A minibinder against a Solobacterium moorei helix-turn-helix regulator

The binder covered a patch of short helices and connecting loops on a helix-turn-helix transcriptional regulator from Solobacterium moorei. This surface mixed charged side chains with glycines, small polar residues and a few hydrophobic ones. All structures and outcomes here were computed, not measured, so experiments might show different effects on binding.

Target sequence: MKINLLKYREQKNLTLAALSEMTGLGTGRLSEIETGVTSDPRISTIIKIADALDVTLDELVGRKRNKYD

Starting binder, 82 residues: PSRKALLDEAAEVIIEIGVELGDPEEPNFEEEFPKRLRAKRKEMSDEEAYKVFKQKYENFAEDPKADKEKLARLKELLDLAQ

Here is the predicted structure of the unmutated complex.
């Protein structure tokens, strides 16, 4: 699973420290998710990050539907 | 030294920095983070490892608690492996 944390964090001009304050997650945890060192973060963790970045879960995890409606 | 050797050493420096910083949300972080990082290094080509470790360096550099001497060593290794 690819997590687009860095992409959206940079778009918002947020440091890891700022995102840590917003989510309550440690900067080390965020860094592991962002760099892919952790392979499968909990869904509750992903929700906190998506909410802080103001993106959908699909945007954050890079999930795309294979068709357009 | 080879690019692989430089990146293997960089992985160990990243481990040292990370363990010293800790993770209050993970009780066994000191034991588990090294395992995750080493496993990840094995999965990656040298080019992938360079990109990931460069980002780890930048993330650690934002943290005022990160050991500055180890950060400088990490940067040196990554510059050589570039």
């Amino acid at each position: 699973m690819k997590i687009n944390l860095l992409k959206y964090r940079e778009q918002k001009n947020l440091t890891l420290a700022a995102l840590s304050e917003m989510t309550g997650l440690g900067t080390g945890r965020l860094s592991e998710i962002e760099t892919g060192v952790t392979s499968d973060p909990r869904i509750s963790t992903i929700i906190k990050i998506a909410d802080a970045l103001d993106v959908t879960l699909d945007e954050l995890v890079g999930r795309k539907r294979n068709k357009y409606d | 030294p080879s690019r692989k050797a430089l990146l293997d050493e960089a992985a160990e420096v990243i481990i040292e920095i990370g363990v010293e910083l800790g993770d209050p949300e993970e009780p066994n972080f000191e034991e588990e983070f090294p395992k995750r990082l080493r496993a990840k290094r094995k999965e990656m080509s040298d080019e992938e490892a360079y990109k990931v470790f460069k980002q780890k360096y930048e993330n650690f550099a934002e943290d005022p608690k990160a050991d500055k001497e180890k950060l400088a060593r990490l940067k040196e290794l990554l510059d050589l492996a570039q």

The binder met the target with its second and third helices and the loop after its first helix. Each variant made one edit to the working design, the best design up to that point.

The first variant put asparagine in place of Arg36, a second-helix residue that formed a salt bridge with target Glu32. It ranked far lower than the starting design and could not be placed on the target with confidence. Asparagine is short and neutral, so loss of the charge pair was a likely cause.

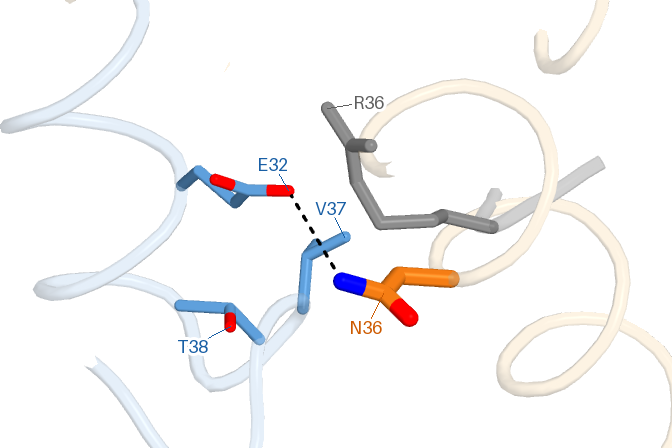
Asparagine in place of binder Arg36 near target Glu32, Val37 and Thr38, with the old side chain gray, the new one orange and target residues blue. In every panel, a dashed line is a polar contact in that particular model; the description keeps to bonds found in a majority of the models.

On the third helix, histidine went in place of Asn59, which lay against target Leu16 and Ser31 and hydrogen-bonded to Ser31 and Glu34. This variant ranked higher and became the working design. Histidine kept those interactions and also rested against target Glu34, suggesting that its ring filled the site better while still suiting the polar partners. Shifts elsewhere may have contributed: binder Asp23 gained a hydrogen bond to the backbone of target Gly26, and binder Glu25 a salt bridge with target Lys48, although binder Lys40, Gln55 and Glu62 lost contacts.

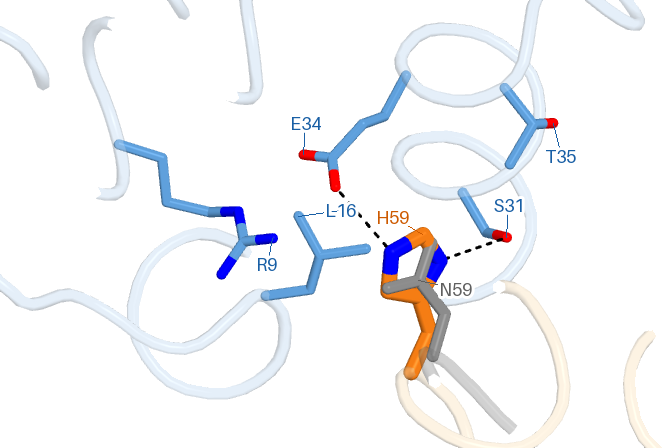
Histidine in place of binder Asn59, with target Leu16, Ser31 and Glu34.

Phenylalanine was then tried in place of Asp23, the loop residue that bonded to the backbone of target Gly26 and paired with target Arg29. The result ranked far lower, and its position on the target was uncertain. A bulky ring may have been hard to accommodate so near the target's backbone.

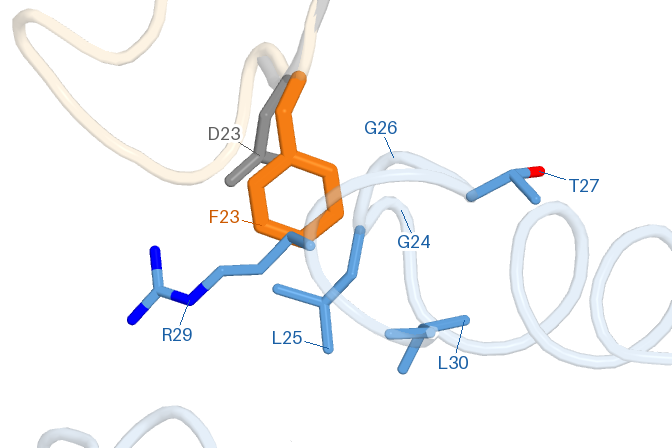
Phenylalanine in place of binder Asp23, overlaid on the earlier design's pose beside target Gly26 and Arg29.

In the same loop, alanine in place of Glu25 changed a residue that leaned on target Leu25 and Lys48 and formed a salt bridge with the lysine. This edit ranked lower. Alanine only grazed target Gly24 and Leu25, and binder Lys56, Phe60 and Glu62 lost contacts too. The glutamate's reach and charge probably helped hold the binder in position.

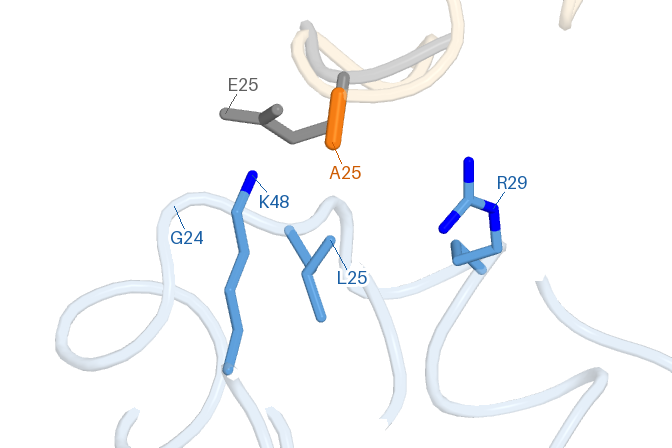
Alanine in place of binder Glu25, with target Gly24, Leu25 and Lys48.

Another variant carried asparagine in place of Phe33, whose ring extended from the second helix to rest on target Glu32. It ranked far lower, with no reliable arrangement of the complex. The small amide presumably could not supply the broad contact surface of a ring.

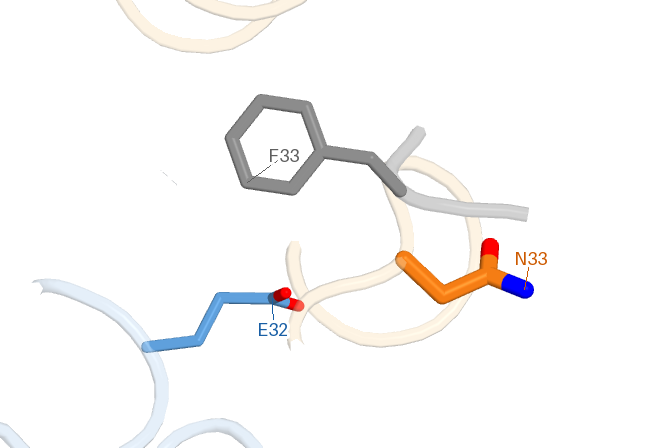
Asparagine in place of binder Phe33, overlaid on the earlier design's pose beside target Glu32.

Histidine in place of Arg36 altered the salt-bridge partner of target Glu32, which in the working design also lay near the like charge of target Arg29. The variant ranked far lower, and its placement was unreliable. Histidine, like asparagine, is shorter than arginine and mostly uncharged. Both results suggested that reaching the glutamate with a positive charge outweighed any nearby repulsion.

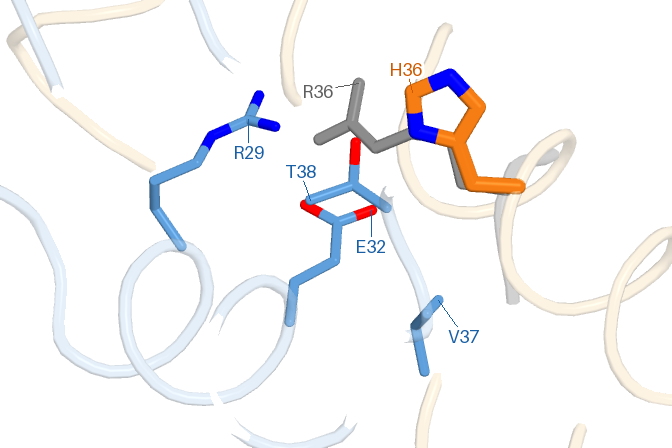
Histidine in place of binder Arg36, with target Arg29 and Glu32.

On the first helix, phenylalanine went in place of Leu21, which only brushed target Thr27. This ranked lower and left the binding geometry in doubt. So slight an original contact did not explain the drop, though the larger ring might have disturbed the binder's own packing.

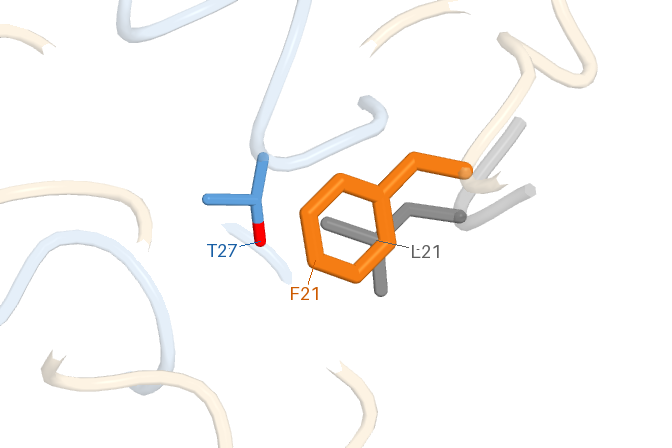
Phenylalanine in place of binder Leu21, with target Thr27.

Next came phenylalanine in place of Lys56, a third-helix residue that hydrogen-bonded to target Ser31 and Thr35 and lay along the threonine. The variant ranked far higher and became the working design, with His59 retained. The ring settled against target Ser31, Glu32, Thr35 and Val37. Covering the nonpolar parts of these residues apparently more than repaid the loss of the lysine's hydrogen bonds and of the bond between binder Gln55 and target Glu34.

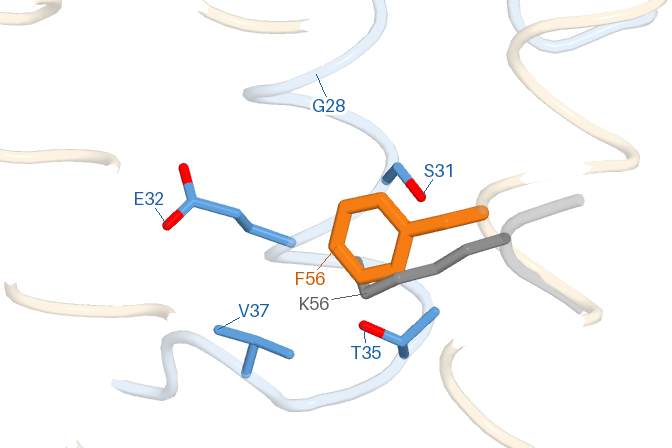
Phenylalanine in place of binder Lys56, with target Ser31, Glu32, Thr35 and Val37.

One helical turn along, valine was put in place of Phe60, which covered target Thr27 and Gly28. It ranked far lower than the working design. Valine scarcely reached target Thr27, and binder Phe56 lost its contacts with target Glu32, Thr35 and Val37. The large side chain at position 60 thus seemed both to cover its own patch and to help seat the neighboring ring.

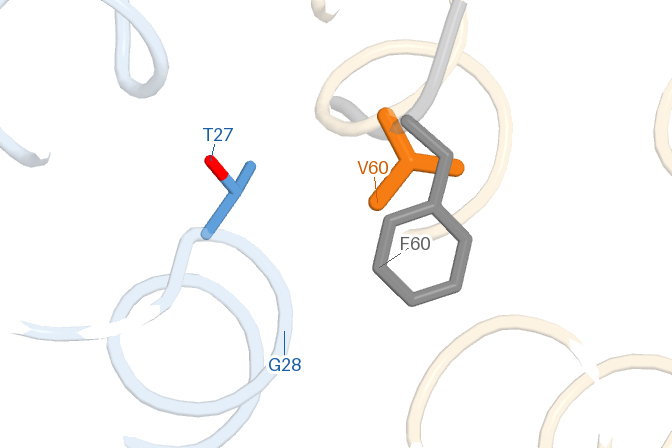
Valine in place of binder Phe60, with target Thr27 and Gly28.

Just beyond the third helix, histidine went in place of Asp63, a loop residue hydrogen-bonded to target Thr27. The edit ranked lower. Histidine lay against target Ala17 and Thr27 without that bond, while binder Asp23 gained contact with target Leu25. The added packing was probably a poor exchange for a carboxylate suited to bonding with the threonine.

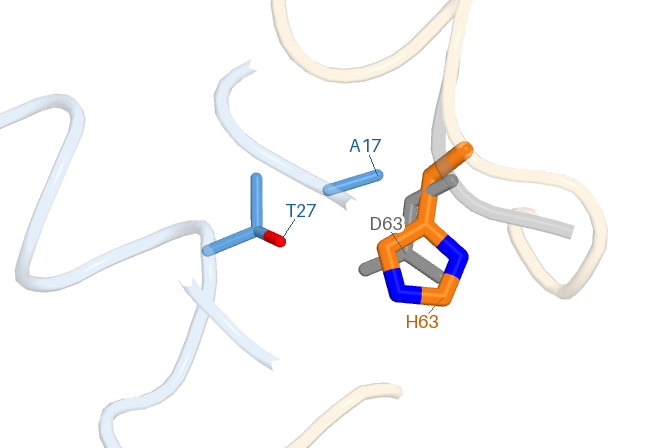
Histidine in place of binder Asp63, with target Ala17 and Thr27.

Tyrosine in place of Phe56 added a hydroxyl to the ring that sat on target Ser31, Glu32, Thr35 and Val37. This variant ranked far lower. Tyrosine touched the same residues, so the contacts offered no explanation. One possibility was that the hydroxyl became shielded from water without finding a hydrogen-bond partner.

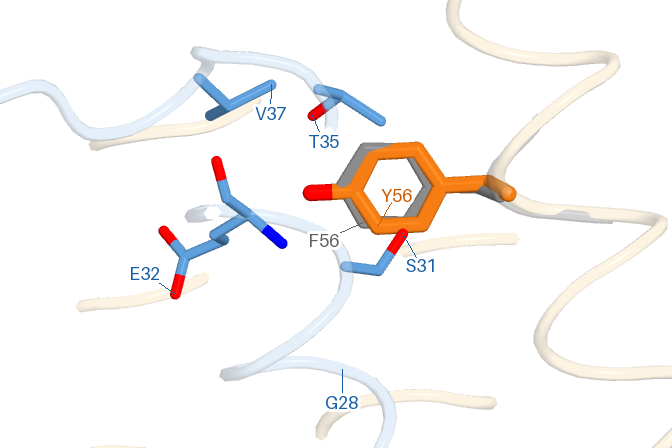
Tyrosine in place of binder Phe56, with target Ser31, Glu32, Thr35 and Val37.

Glycine in place of Asp23 removed the side chain of a residue that paired with target Arg29 and bonded to the backbone of target Gly26. It ranked about the same, and the working design kept aspartate. Glycine made only faint contact with target Gly24 and Gly26, but binder Glu25 gained a backbone hydrogen bond with target Gly24, and binder Phe29 met target Gly28. These adjustments may have offset the losses, which made bulk a likelier explanation than lost charge for the earlier phenylalanine result here.

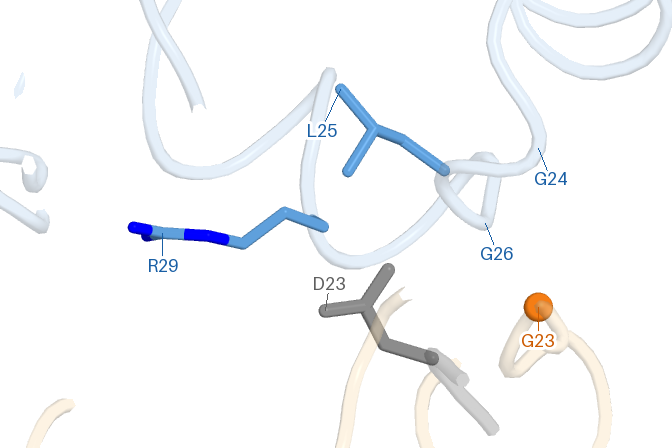
Glycine in place of binder Asp23, with target Gly24, Gly26 and Arg29.

Tyrosine was tried in place of Leu21, still only in light contact with target Thr27. The variant ranked lower. Its ring nevertheless reached target Gly26, Thr27 and Gly28, and binder Glu25 gained a hydrogen bond to target Ser44, while binder Asp23 lost its bond to target Gly26. With both aromatic residues ranking below leucine, a ring here plausibly crowded its surroundings.

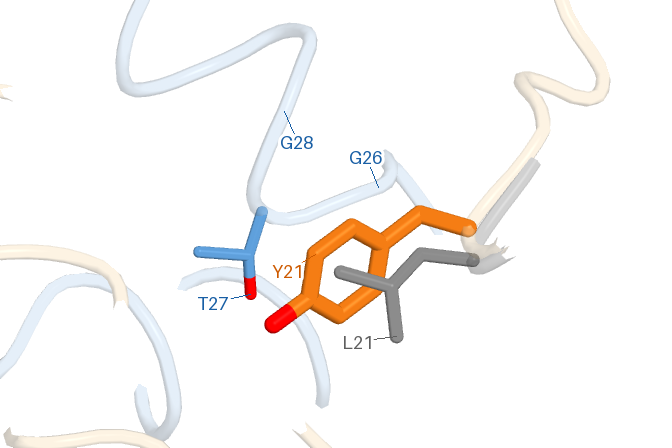
Tyrosine in place of binder Leu21, with target Gly26, Thr27 and Gly28.

A third-helix edit put tyrosine in place of Val52, which rested against target Thr35. This ranked far lower. Despite its size, tyrosine only skimmed target Thr35 and Val37. The site may have had room for a compact side chain but no good orientation for a long ring, although the contacts did not account for so large a drop.

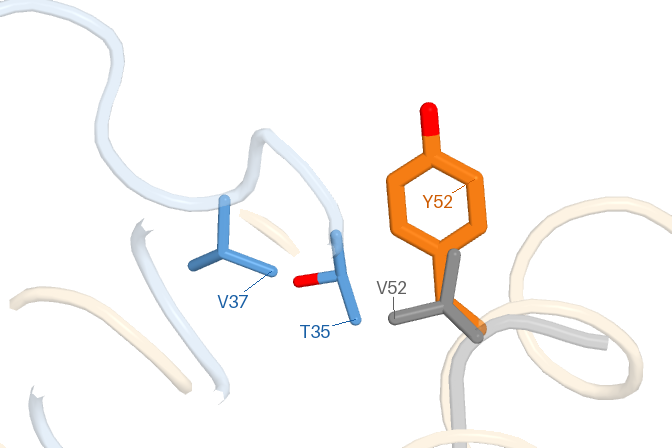
Tyrosine in place of binder Val52, with target Thr35 and Val37.

On the second helix, lysine went in place of Leu37, which made a hydrophobic contact with target Val37. The variant ranked far lower, and no dependable model of the complex emerged. A charged group was probably a poor neighbor for valine, which offers no polar side-chain atoms in return for displaced water.

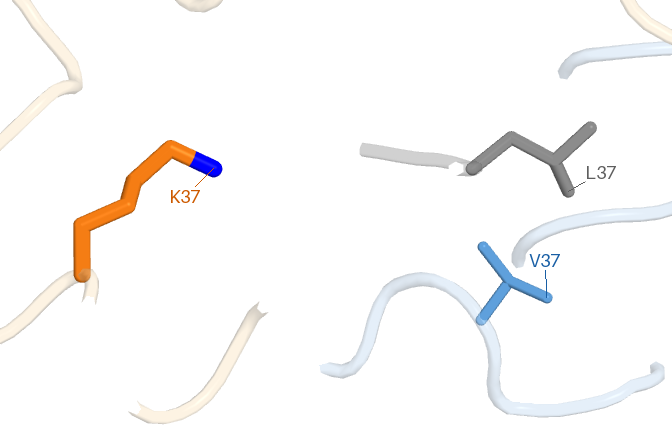
Lysine in place of binder Leu37, overlaid on the earlier design's pose beside target Val37.

Lysine in place of Pro24 changed a loop residue that made glancing contact with target Gly24. It ranked far higher and joined His59 and Phe56 in the working design. The new residue lay against target Gly24, and their backbones formed a hydrogen bond. Binder Asp23 and Phe33 gained contacts with target Leu25 and Gly28, respectively, while binder Val52 drew away from target Thr35. Proline restricts the backbone and lacks an amide hydrogen, so the gain may have come more from removing it than from adding lysine, but no variant separated the two.

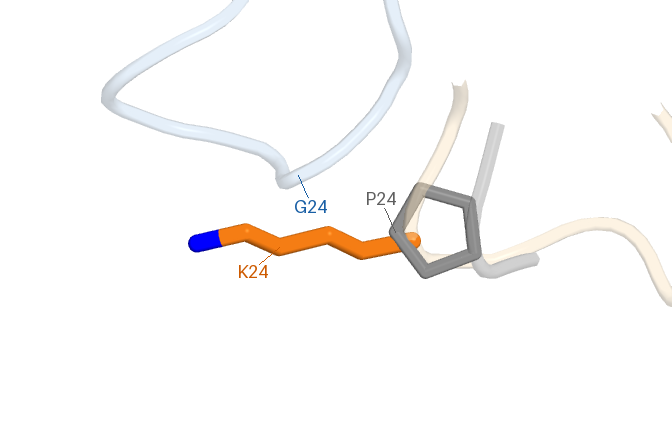
Lysine in place of binder Pro24, with target Gly24.

At the end of the third helix, asparagine was put in place of Glu62, which touched target Thr15. The two designs ranked about level, and the edit was not carried forward. Asparagine just brushed target Thr15 and Ala17, and binder Val52 regained contact with target Thr35. The glutamate's charge and length appeared to matter little here.

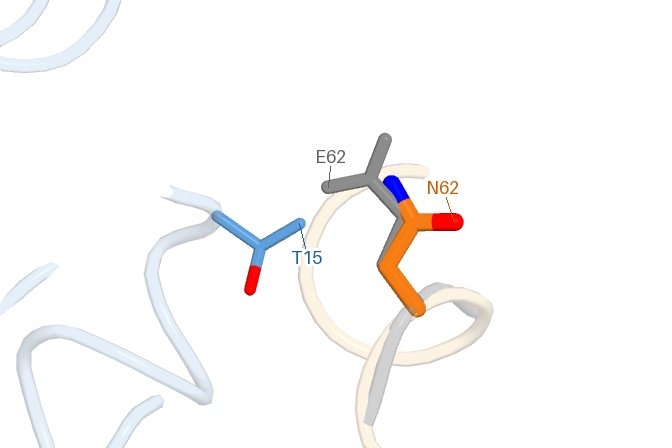
Asparagine in place of binder Glu62, with target Thr15 and Ala17.

Histidine went in place of Phe33, which by then lay across target Gly28 and Glu32. This variant ranked much the same, so phenylalanine stayed. Histidine kept those contacts and added a hydrogen bond to the glutamate, and binder Val52 again met target Thr35. Set beside the asparagine result, this suggested that a flat ring mattered more here than strong hydrophobicity.

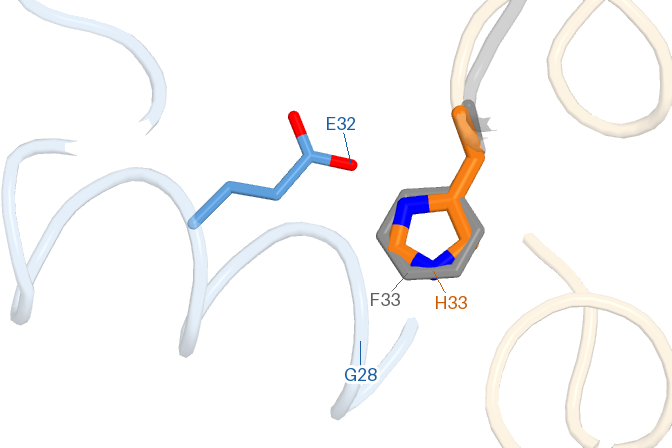
Histidine in place of binder Phe33, with target Gly28 and Glu32.

The best design overall carried lysine in place of Pro24, phenylalanine in place of Lys56 and histidine in place of Asn59. It ranked far higher than the start, and its interface was predicted with confidence.

Final sequence: PSRKALLDEAAEVIIEIGVELGDKEEPNFEEEFPKRLRAKRKEMSDEEAYKVFKQFYEHFAEDPKADKEKLARLKELLDLAQ

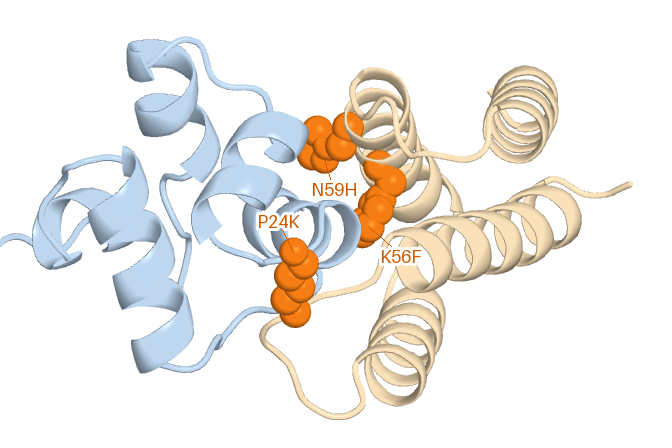
The whole final complex, with the target pale blue, the binder pale orange and the changed binder side chains Lys24, Phe56 and His59 as orange spheres.

Against this target, the predictions favored a cluster of rings on the binder's third helix: phenylalanine at 56 over target Ser31, Glu32, Thr35 and Val37, histidine at 59 bonding to target Ser31 and Glu34, and phenylalanine at 60 over target Thr27 and Gly28. On the second helix, they favored a ring at 33 and arginine at 36, both meeting target Glu32, with hydrophobic leucine at 37 against target Val37. In the binder's loops, they preferred a residue at 24 able to bond to the backbone of target Gly24, glutamate at 25 facing target Lys48, and aspartate at 63 bonding to target Thr27.

The binder tolerated glycine at 23, histidine at 33 and asparagine at 62. The predictions argued against aromatic bulk at 21, 23 or 52, tyrosine at 56, lysine at 37, histidine at 63, and the shorter side chains tried at 25, 36 and 60, as well as asparagine at 33. Touching more of the target was not enough by itself, and the favored side chains appeared to match their patch in both shape and polarity.